# Substitutions in an antibody Fv against a molybdopterin synthase sulfur carrier subunit

The target is the molybdopterin synthase sulfur carrier subunit from Thermoproteaceae.

Target sequence: MPRVKLAGVLVALAGGRDEVVLEGATVKEILSALSSISPKLYKRVVGEDGRPRADIYIAVNDVDIRLLSGLNTPVKKDDVVLLLAYIHPG

Starting Fv, numbered sequentially along each chain: VH: QVQLVQSGAEVKKPGSSVKVSCKASGGSFRSAVISWVRQAPGQGLEYLGYIAARHGHTRYNQKFKGRVTITADKSTSTAYMELSSLRSEDTAVYYCARLATSTEPGQGILYWGQGTMVTVSS VL: DVVMTQSPLSLPVTLGQPASISCRSSQSLVDKYGGNALYWFQQRPGQSPRRLIYKASNRDSGVPDRFSGSGSGTDFTLKISRVEAEDVGVYYCMQDVEMPWTFGQGTKLEIK

Modelled complex:
């Protein structure tokens, strides 16, 4: 199963864990699986419209999914998915 | 540390194709997003497109629709840009450029190759 | 396409004096992360471009602190507090909020 690295405020919502392993063949499926860790974590990442919130950065193997296939980006068992809640200056 | 070394200058006839290579060293090619940008003589910079090397995902400037193809070879850490149906207005210096990764400062284009002059003339 | 407009296009400056280059975009450069997706590049004569500033105001490592970037939304500025001889070249702004990523026309800085 792919490794999911958490950063920023998301670590606290995962009980202090900065890495979890989740099932999913796409980024969308990985995000859905966040609720199994914590419903608060899922809601912090995914908005009411079912899309990632504006301040959430998502990368697969260090490449922003916006440069890939977005939520439909394939995720394999040896991939690393990064989820970061951006804290913006100013 | 990261270096991008491009293939040498080319002189081409109208209607032909050119394929420019960009060999990356230092840093991980697997996580690389390699962009291509050109600069006509005395002109500004024009974006062509990119490839995310590990994923094979490409995006192109639609201005070049059907004429530009960007590829990557992980075994040689080399990206390629091929431009077909060449015209005189395609005469330019062609640059490859690598984007910052999530482990590097900032976002956007960070490293540039030395450039490859492509001259299209009859 | 997002149109990036620089001014001035030609900038003669006396050594040791400040220089200021404006970049305006036809639409907001605030990306989904809330940052300004605006970059400044320097191209010295005969060389490849070099990134100076990322995300409007952040200086790259090795870039002298006389260079600073500011602005948000659609209006951005690159400033050089005291121009030196090695600053001669063409300066470009660039956006990466919307494909195709686009550059300004360039500002040629030269010593008068």
């Amino acid at each position: 199963m792919p490794r999911v690295k958490l950063a920023g405020v998301l670590v606290a919502l995962a009980g202090g864990r900065d890495e979890v392993v989740l099932e999913g063949a796409t980024v969308k499926e990985i995000l859905s699986a966040l609720s199994s860790i914590s419903p608060k974590l899922y809601k912090r990442v995914v908005g009411e419209d079912g899309r990632p919130r504006a301040d959430i950065y998502i990368a697969v193997n260090d490449v922003d999914i916006r440069l890939l296939s977005g939520l439909n980006t394939p995720v394999k068992k040896d991939d690393v998915v990064l989820l970061l809640a951006y804290i913006h200056p100013g | 540390q990261v270096q991008l070394v491009q293939s040498g200058a080319e002189v081409k006839k109208p209607g032909s194709s050119v394929k420019v290579s960009c060999k990356a060293s230092g840093g991980s090619f697997r996580s690389a997003v390699i962009s291509w940008v050109r600069q006509a003589p005395g002109q500004g910079l024009e974006y062509l497109g990119y490839i995310a090397a590990r994923h094979g995902h490409t995006r192109y400037n639609q201005k070049f629709k059907g004429r530009v193809t960007i590829t990557a070879d992980k075994s040689t850490s080399t990206a390629y840009m091929e431009l077909s149906s060449l015209r005189s207005e395609d005469t330019a210096v062609y640059y490859c450029a690598r984007l910052a990764t999530s482990t590097e400062p900032g976002q956007g284009i960070l490293y540039w190759g030395q450039g490859t002059m492509v001259t299209v003339s009859s | 396409d997002v149109v990036m407009t620089q001014s001035p296009l030609s900038l003669p400056v006396t050594l040791g004096q400040p220089a200021s280059i404006s970049c305006r975009s036809s639409q907001s450069l605030v990306d989904k992360y809330g940052g300004n997706a605006l970059y400044w590049f320097q191209q010295r004569p005969g060389q490849s471009p070099r990134r100076l500033i990322y995300k409007a105001s952040n200086r790259d490592s090795g870039v002298p602190d006389r260079f600073s970037g500011s602005g948000s939304g659609t209006d951005f500025t690159l400033k050089i507090s005291r121009v030196e001889a090695e600053d001669v070249g063409v300066y470009y702004c660039m956006q990466d909020v919307e494909m195709p990523w686009t550059f300004g026309q360039g500002t040629k800085l030269e010593i008068k």

Every structure and outcome here reflects a computed view of the interface, and none comes from a laboratory measurement.

## Round 1: heavy Arg54Leu

Heavy Arg54, in CDR-H2, forms a salt bridge with target Asp79 and is replaced by leucine. The Arg54Leu variant is predicted to lose affinity, so the starting design remains the parent sequence.

The variant cannot be placed reliably on the target, which leaves its contacts unknown. A plausible cause is that leucine offers no polar group to the aspartate.

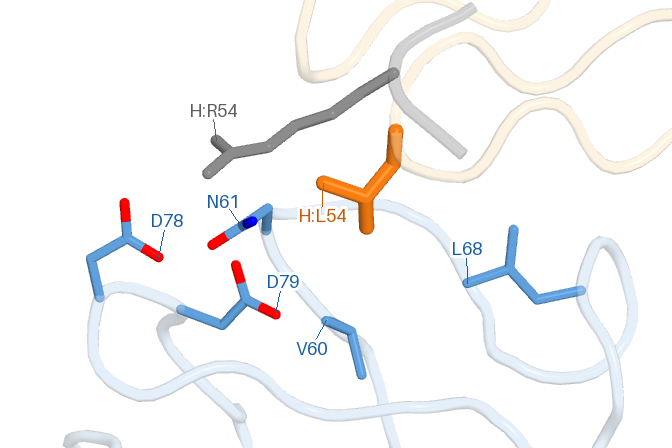
Heavy Arg54Leu is shown with the old side chain in gray, the new one in orange, and target Val60, Asn61, Leu68, Asp78 and Asp79 in blue. These views use one predicted model apiece and draw its polar contacts as dashes; the text follows the consensus of the predictions, so the two can differ.

## Round 2: heavy His57Val

Valine replaces heavy His57, a CDR-H2 residue that rests against target Leu68 and hydrogen bonds to its backbone. Put simply, His57Val is expected to make the binder hold the target far more tightly, and it enters the parent sequence.

Valine keeps the contact with Leu68 and gives up the hydrogen bond. A compact, nonpolar side chain probably fits against this helical leucine better than a polar ring does.

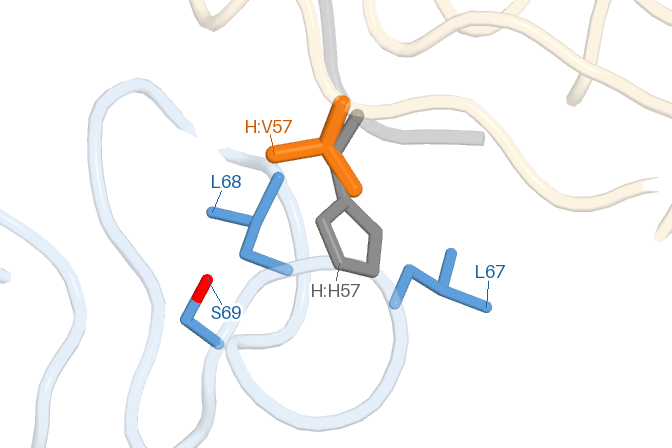
Heavy His57Val appears beside target Leu67, Leu68 and Ser69.

## Round 3: heavy Ala52Val

Heavy Ala52 in CDR-H2, which only grazes target Leu68, becomes valine. Against the parent sequence, Ala52Val is predicted to give a much poorer binder, and alanine stays.

Valine meets target Val63 and Leu68, but heavy His55 loses its packing with target Val60, and light Tyr33 with target Arg66. The added bulk seems to shift the binder, gaining local contact at the expense of the wider fit.

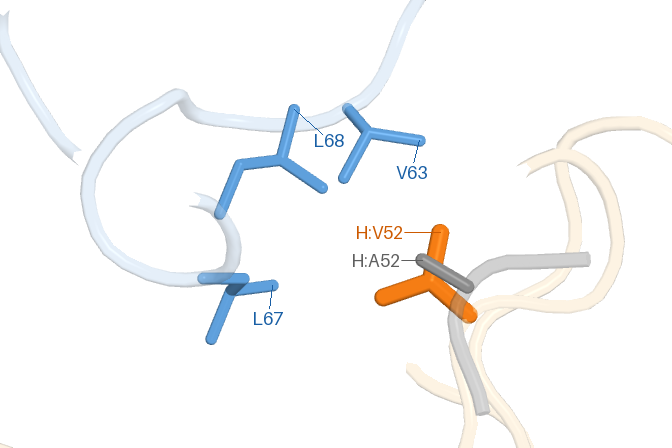
Heavy Ala52Val is drawn with target Val63, Leu67 and Leu68.

## Round 4: heavy Ala52Leu, Arg54Asp and Val57Met

Three CDR-H2 residues change together. In the parent sequence, heavy Ala52 brushes target Leu68, heavy Val57 lies against it, and heavy Arg54 forms salt bridges with target Asp78 and Asp79. The triple variant suffers a large loss of predicted affinity and is set aside.

No dependable bound arrangement emerges. Aspartate may be repelled by the acidic target loop, and leucine may crowd position 52, but the individual effects cannot be separated.

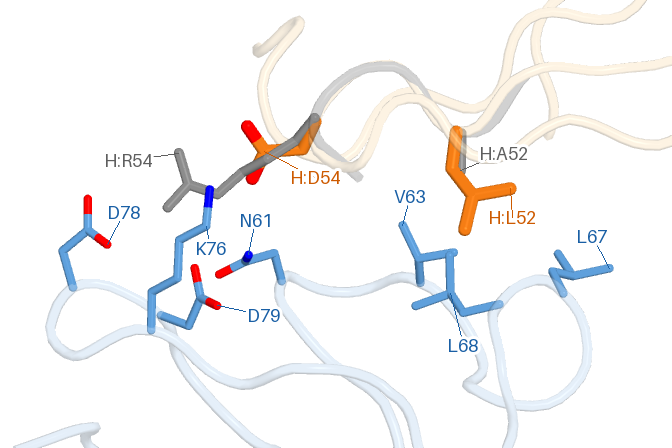
Heavy Arg54Asp and Ala52Leu are laid onto the parent's pose near target Val63, Leu68, Asp78 and Asp79.

## Round 5: heavy Arg30His and Pro105Phe, light Trp101Ile

These substitutions span three loops. Heavy Arg30 (CDR-H1) contacts target Asn61, heavy Pro105 (CDR-H3) sits against target Tyr57 and Tyr86, and light Trp101 (CDR-L3) against target Leu67. In short, the set makes the modelled binder stick less tightly, and it is not kept.

None of the new residues holds a steady contact with the target. Lost packing is the likely cause, although no single substitution can be blamed.

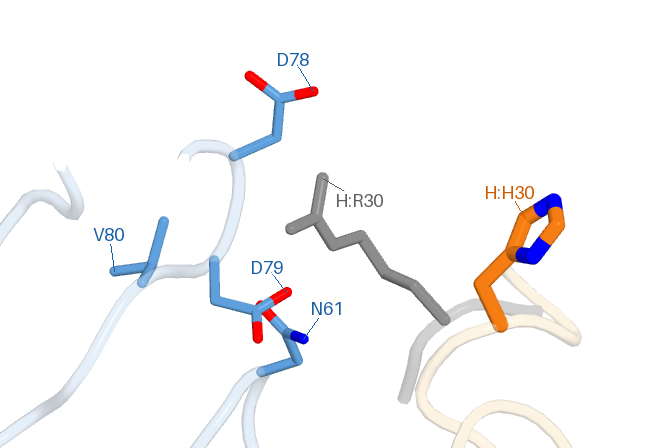
Heavy Arg30His is shown near target Asn61, Asp78, Asp79 and Val80.

## Round 6: heavy Arg54Tyr

Tyrosine replaces heavy Arg54, the salt-bridge partner of target Asp78 and Asp79. Relative to the parent sequence, Arg54Tyr is predicted to yield a better binder, and it is carried forward.

Tyrosine hydrogen bonds to Asp79, so a positive charge appears unnecessary here. Together with the leucine result, this suggests that the position needs a long side chain able to donate a hydrogen bond to the acidic loop.

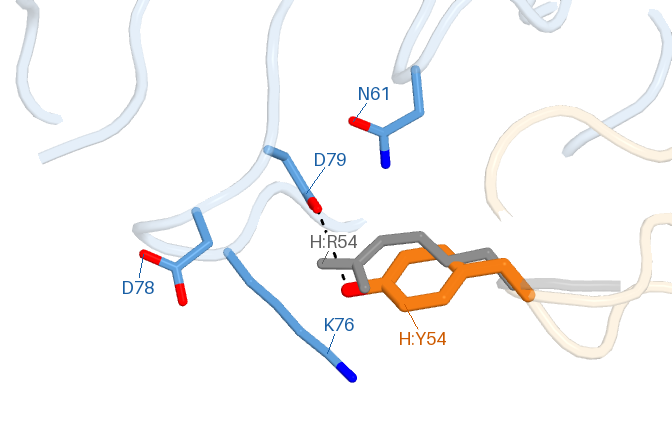
Heavy Arg54Tyr appears with target Asn61, Lys76, Asp78 and Asp79.

## Round 7: heavy Ala100Lys and Ser102Gly, light Val97Leu

Heavy Ser102 in CDR-H3 lies against target Tyr57 and Asp62, bonding to Asp62 through both backbone and side chain. Heavy Ala100 (CDR-H3) and light Val97 (CDR-L3) make no lasting target contact. The variant with all three substitutions gains predicted affinity and becomes the parent sequence.

Heavy Gly102 retains the backbone pairing with Asp62 and adds a hydrogen bond from its own backbone to target Tyr57. The lysine and leucine remain without steady target contacts. Glycine may let the loop settle more favorably, but indirect effects of the other substitutions cannot be excluded.

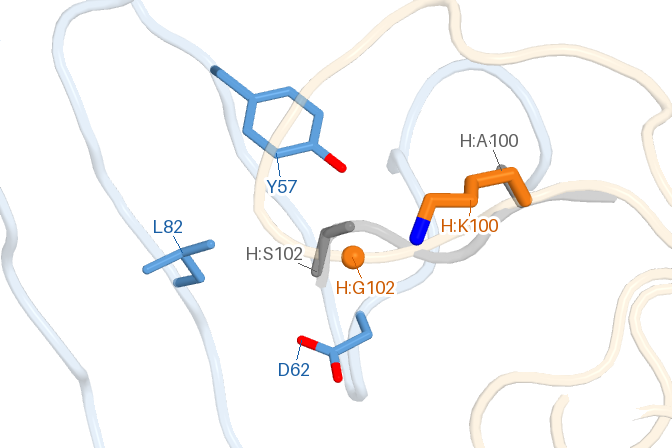
Heavy Ser102Gly and Ala100Lys are drawn with target Tyr57, Asp62 and Leu82.

## Round 8: heavy Ser31Ile

Heavy Ser31 in CDR-H1, which lightly touches target Asn61, Asp62 and Val63, becomes isoleucine. Put simply, Ser31Ile is expected to loosen binding, and serine stays.

Isoleucine presses against Asn61 and Asp62, while light Lys32 loses contact with target Ala54. A branched hydrocarbon probably suits this polar loop poorly and may nudge the Fv out of position.

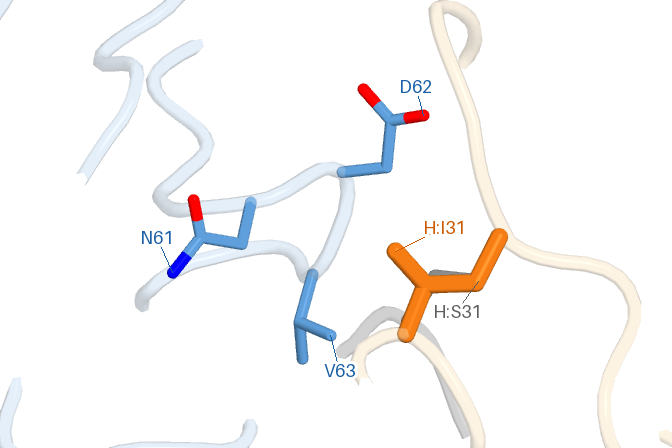
Heavy Ser31Ile is shown beside target Asn61, Asp62 and Val63.

## Round 9: heavy Ser31Asn

The same heavy Ser31, at the edge of target Asn61, Asp62 and Val63, now becomes asparagine. Against the parent sequence, Ser31Asn is predicted to leave binding about unchanged, and it is not adopted.

Asparagine makes the same faint contacts, and heavy Arg30 gains a hydrogen bond to the backbone of target Asp78 without evident benefit. The site seems to tolerate a small polar residue.

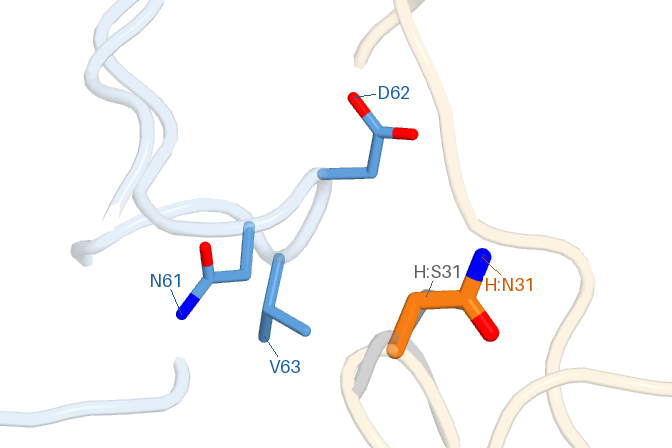
Heavy Ser31Asn appears with target Asn61, Asp62 and Val63.

## Round 10: heavy His55Asn

Asparagine replaces heavy His55, a CDR-H2 residue that nestles among target Val60, Val63 and Leu68 and hydrogen bonds to the Val60 backbone. The His55Asn variant shows a steep fall in predicted affinity and is dropped.

Asparagine still touches Leu68 and bonds to target Ser69, but leaves both valines. Heavy Tyr54 gains contact with target Val60 and Leu68 and bonds to the backbone of target Pro74. Meanwhile, heavy Val33 parts from target Val63, and light Tyr33 loses its bond to the target Ile56 backbone. Such widespread rearrangement suggests that histidine helps set the binder's position.

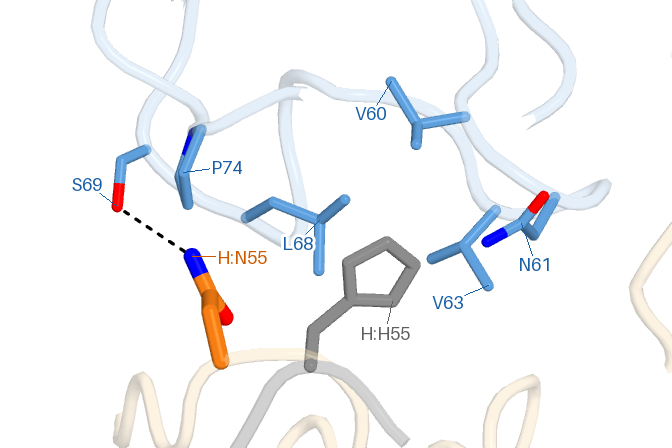
Heavy His55Asn is drawn among target Val60, Val63, Leu68, Ser69 and Pro74.

## Round 11: heavy His55Tyr

Heavy His55, with its bond to the target Val60 backbone and its nonpolar contacts, is changed to tyrosine. In plain terms, His55Tyr makes the modelled binder stick less tightly, so histidine remains.

Tyrosine lies against target Val60, Leu68 and Thr73 and bonds to target Asn61. The backbone bond and the target Val63 contact disappear, as does the bond from heavy Tyr54 to target Asp79. The larger ring apparently supplies some of the packing but cannot reproduce histidine's geometry.

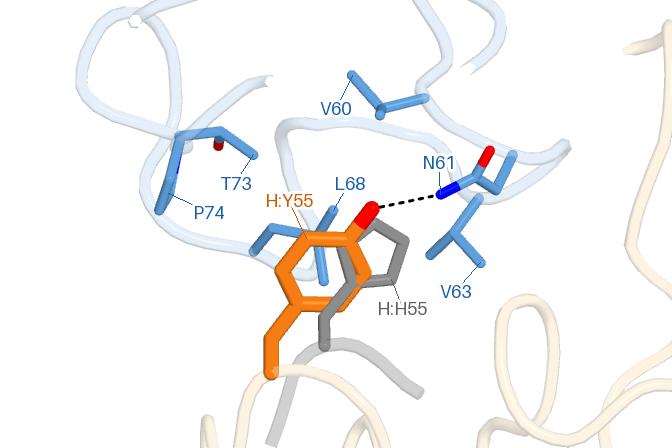
Heavy His55Tyr is shown with target Val60, Asn61, Val63, Leu68 and Thr73.

## Round 12: heavy Tyr54Arg, Val57Phe and Gly102Ser

Before these substitutions, heavy Tyr54 bonds to target Asp79, heavy Val57 touches target Leu68, and the heavy Gly102 backbone bonds to target Tyr57 and Asp62. Compared with the parent sequence, the combination is predicted to give a far poorer binder and is discarded.

Arginine regains salt bridges with target Asp78 and Asp79 but sits near the like charge of target Lys76. Phenylalanine contacts target Leu67 and Leu68. Serine only skims Tyr57 and Asp62, although heavy Thr101 now meets Asp62. Charge repulsion, added bulk and lost backbone bonds could each contribute.

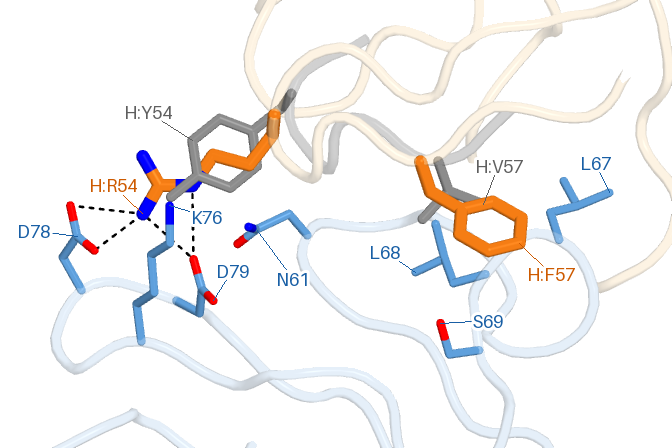
Heavy Tyr54Arg and Val57Phe appear near target Leu67, Leu68, Lys76, Asp78 and Asp79.

## Round 13: light Lys55Met

Light Lys55 in CDR-L2, which hydrogen bonds to target Tyr86, becomes methionine. The Lys55Met variant roughly keeps its predicted affinity, and the parent sequence stands.

Methionine instead leans on target His88. The new packing may offset the lost bond, or neither interaction may matter much.

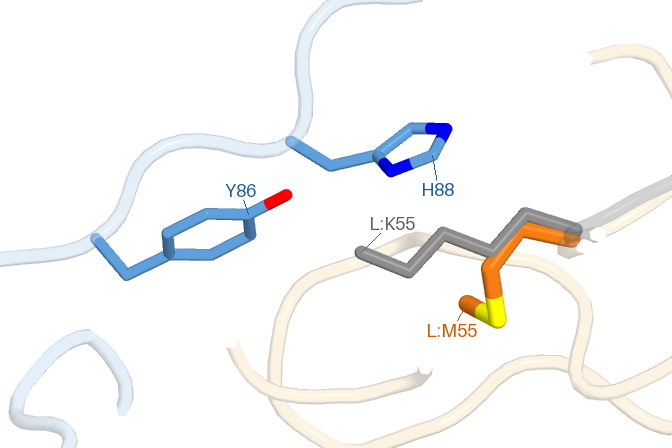
Light Lys55Met is drawn beside target Tyr86 and His88.

## Round 14: heavy Glu104Arg

Arginine replaces heavy Glu104, a CDR-H3 residue that lies against target Tyr86 and hydrogen bonds to it. Put simply, the binder is expected to stick about as tightly as before, and glutamate is retained.

Arginine leaves Tyr86 and makes only glancing contact with target Tyr57. The contacts do not explain why this loss and the charge reversal cost so little.

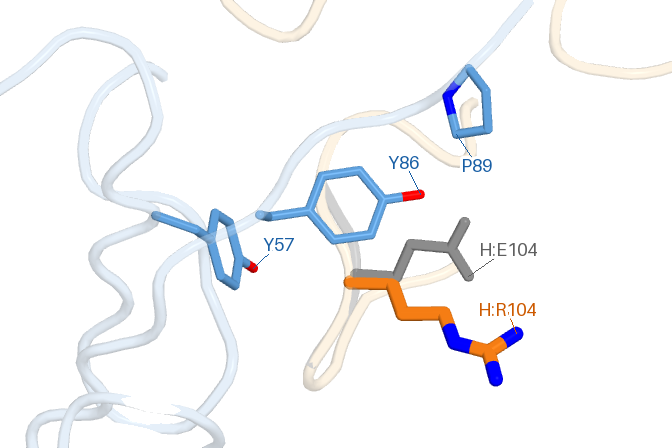
Heavy Glu104Arg is shown with target Tyr57, Tyr86 and Pro89.

## Round 15: heavy His55Tyr and Gly102Ser, light Tyr33Phe

Light Tyr33 in CDR-L1 rests on target Asp55, Tyr57 and Tyr86 and bonds to the target Ile56 backbone. Heavy His55 engages target Val60, Val63 and Leu68, and heavy Gly102 bonds to target Tyr57 and Asp62. Against the parent sequence, the three substitutions are predicted to leave a poorer binder and are not kept.

Phenylalanine loses the hydrogen bond but extends its packing to target Ile56 and Arg66. Heavy Tyr55 bonds to target Asn61 and leaves both valines, heavy Ser102 lacks glycine's backbone bonds, and heavy Tyr54 no longer bonds to target Asp79. His55Tyr is unfavorable alone and could account for the result, so the effect of Tyr33Phe is unresolved.

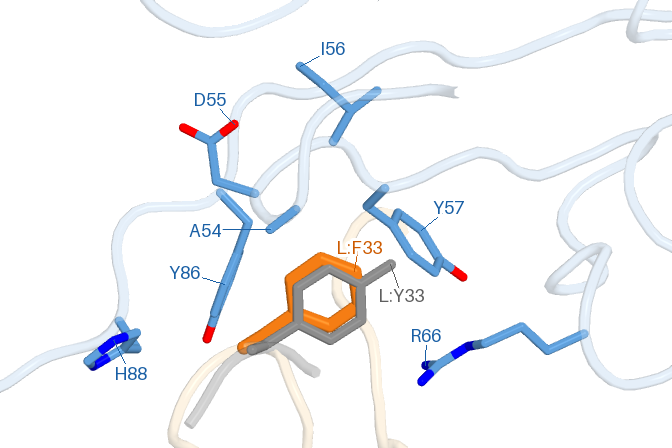
Light Tyr33Phe appears among target Asp55, Ile56, Tyr57, Arg66 and Tyr86.

## The best design and what the target favors

The best design is the parent sequence established in round 7: VH: QVQLVQSGAEVKKPGSSVKVSCKASGGSFRSAVISWVRQAPGQGLEYLGYIAAYHGVTRYNQKFKGRVTITADKSTSTAYMELSSLRSEDTAVYYCARLKTGTEPGQGILYWGQGTMVTVSS VL: DVVMTQSPLSLPVTLGQPASISCRSSQSLVDKYGGNALYWFQQRPGQSPRRLIYKASNRDSGVPDRFSGSGSGTDFTLKISRVEAEDVGVYYCMQDLEMPWTFGQGTKLEIK

It carries heavy Arg54Tyr, His57Val, Ala100Lys and Ser102Gly, with light Val97Leu. It is predicted to bind far better than the starting Fv, and its interface is modelled with confidence.

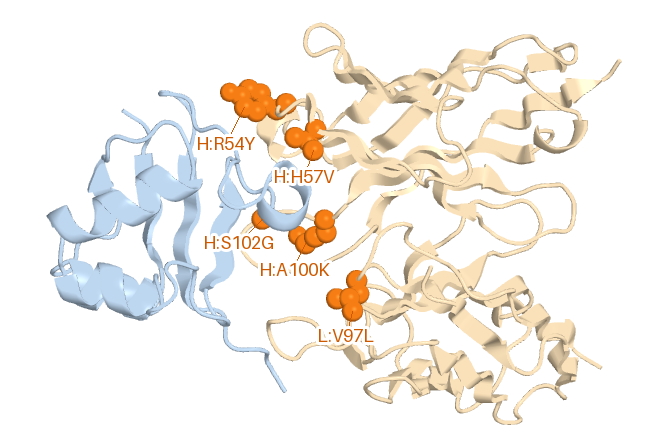
The whole complex shows the target in pale blue, the binder in pale orange, and side chains that differ from the start as orange spheres.

The predictions favor a closely fitted CDR-H2 over the nonpolar patch of target Val60, Val63, Leu67 and Leu68. That means a small alanine at heavy 52, histidine at heavy 55 to combine packing with a bond to the target backbone, and a compact valine at heavy 57. Heavy 54 does best with a long hydrogen-bond donor reaching target Asp79, with tyrosine ahead of arginine. Heavy Tyr50 and Arg59 bond to the backbone of target Leu67 and Leu68, respectively, but remain untested.

Evidence from combined substitutions also favors glycine at heavy 102, pairing with the target Asp62 backbone, and preserving the packing of heavy Arg30, heavy Pro105 and light Trp101. Heavy 104 and light 55 tolerate the replacements tried, while heavy 31 is best kept small and polar.

The predictions disfavor added bulk at heavy 52, isoleucine at heavy 31, leucine and probably acidic residues at heavy 54, and asparagine or tyrosine at heavy 55. In this series, new local contacts generally fail to raise predicted affinity when they displace established ones elsewhere.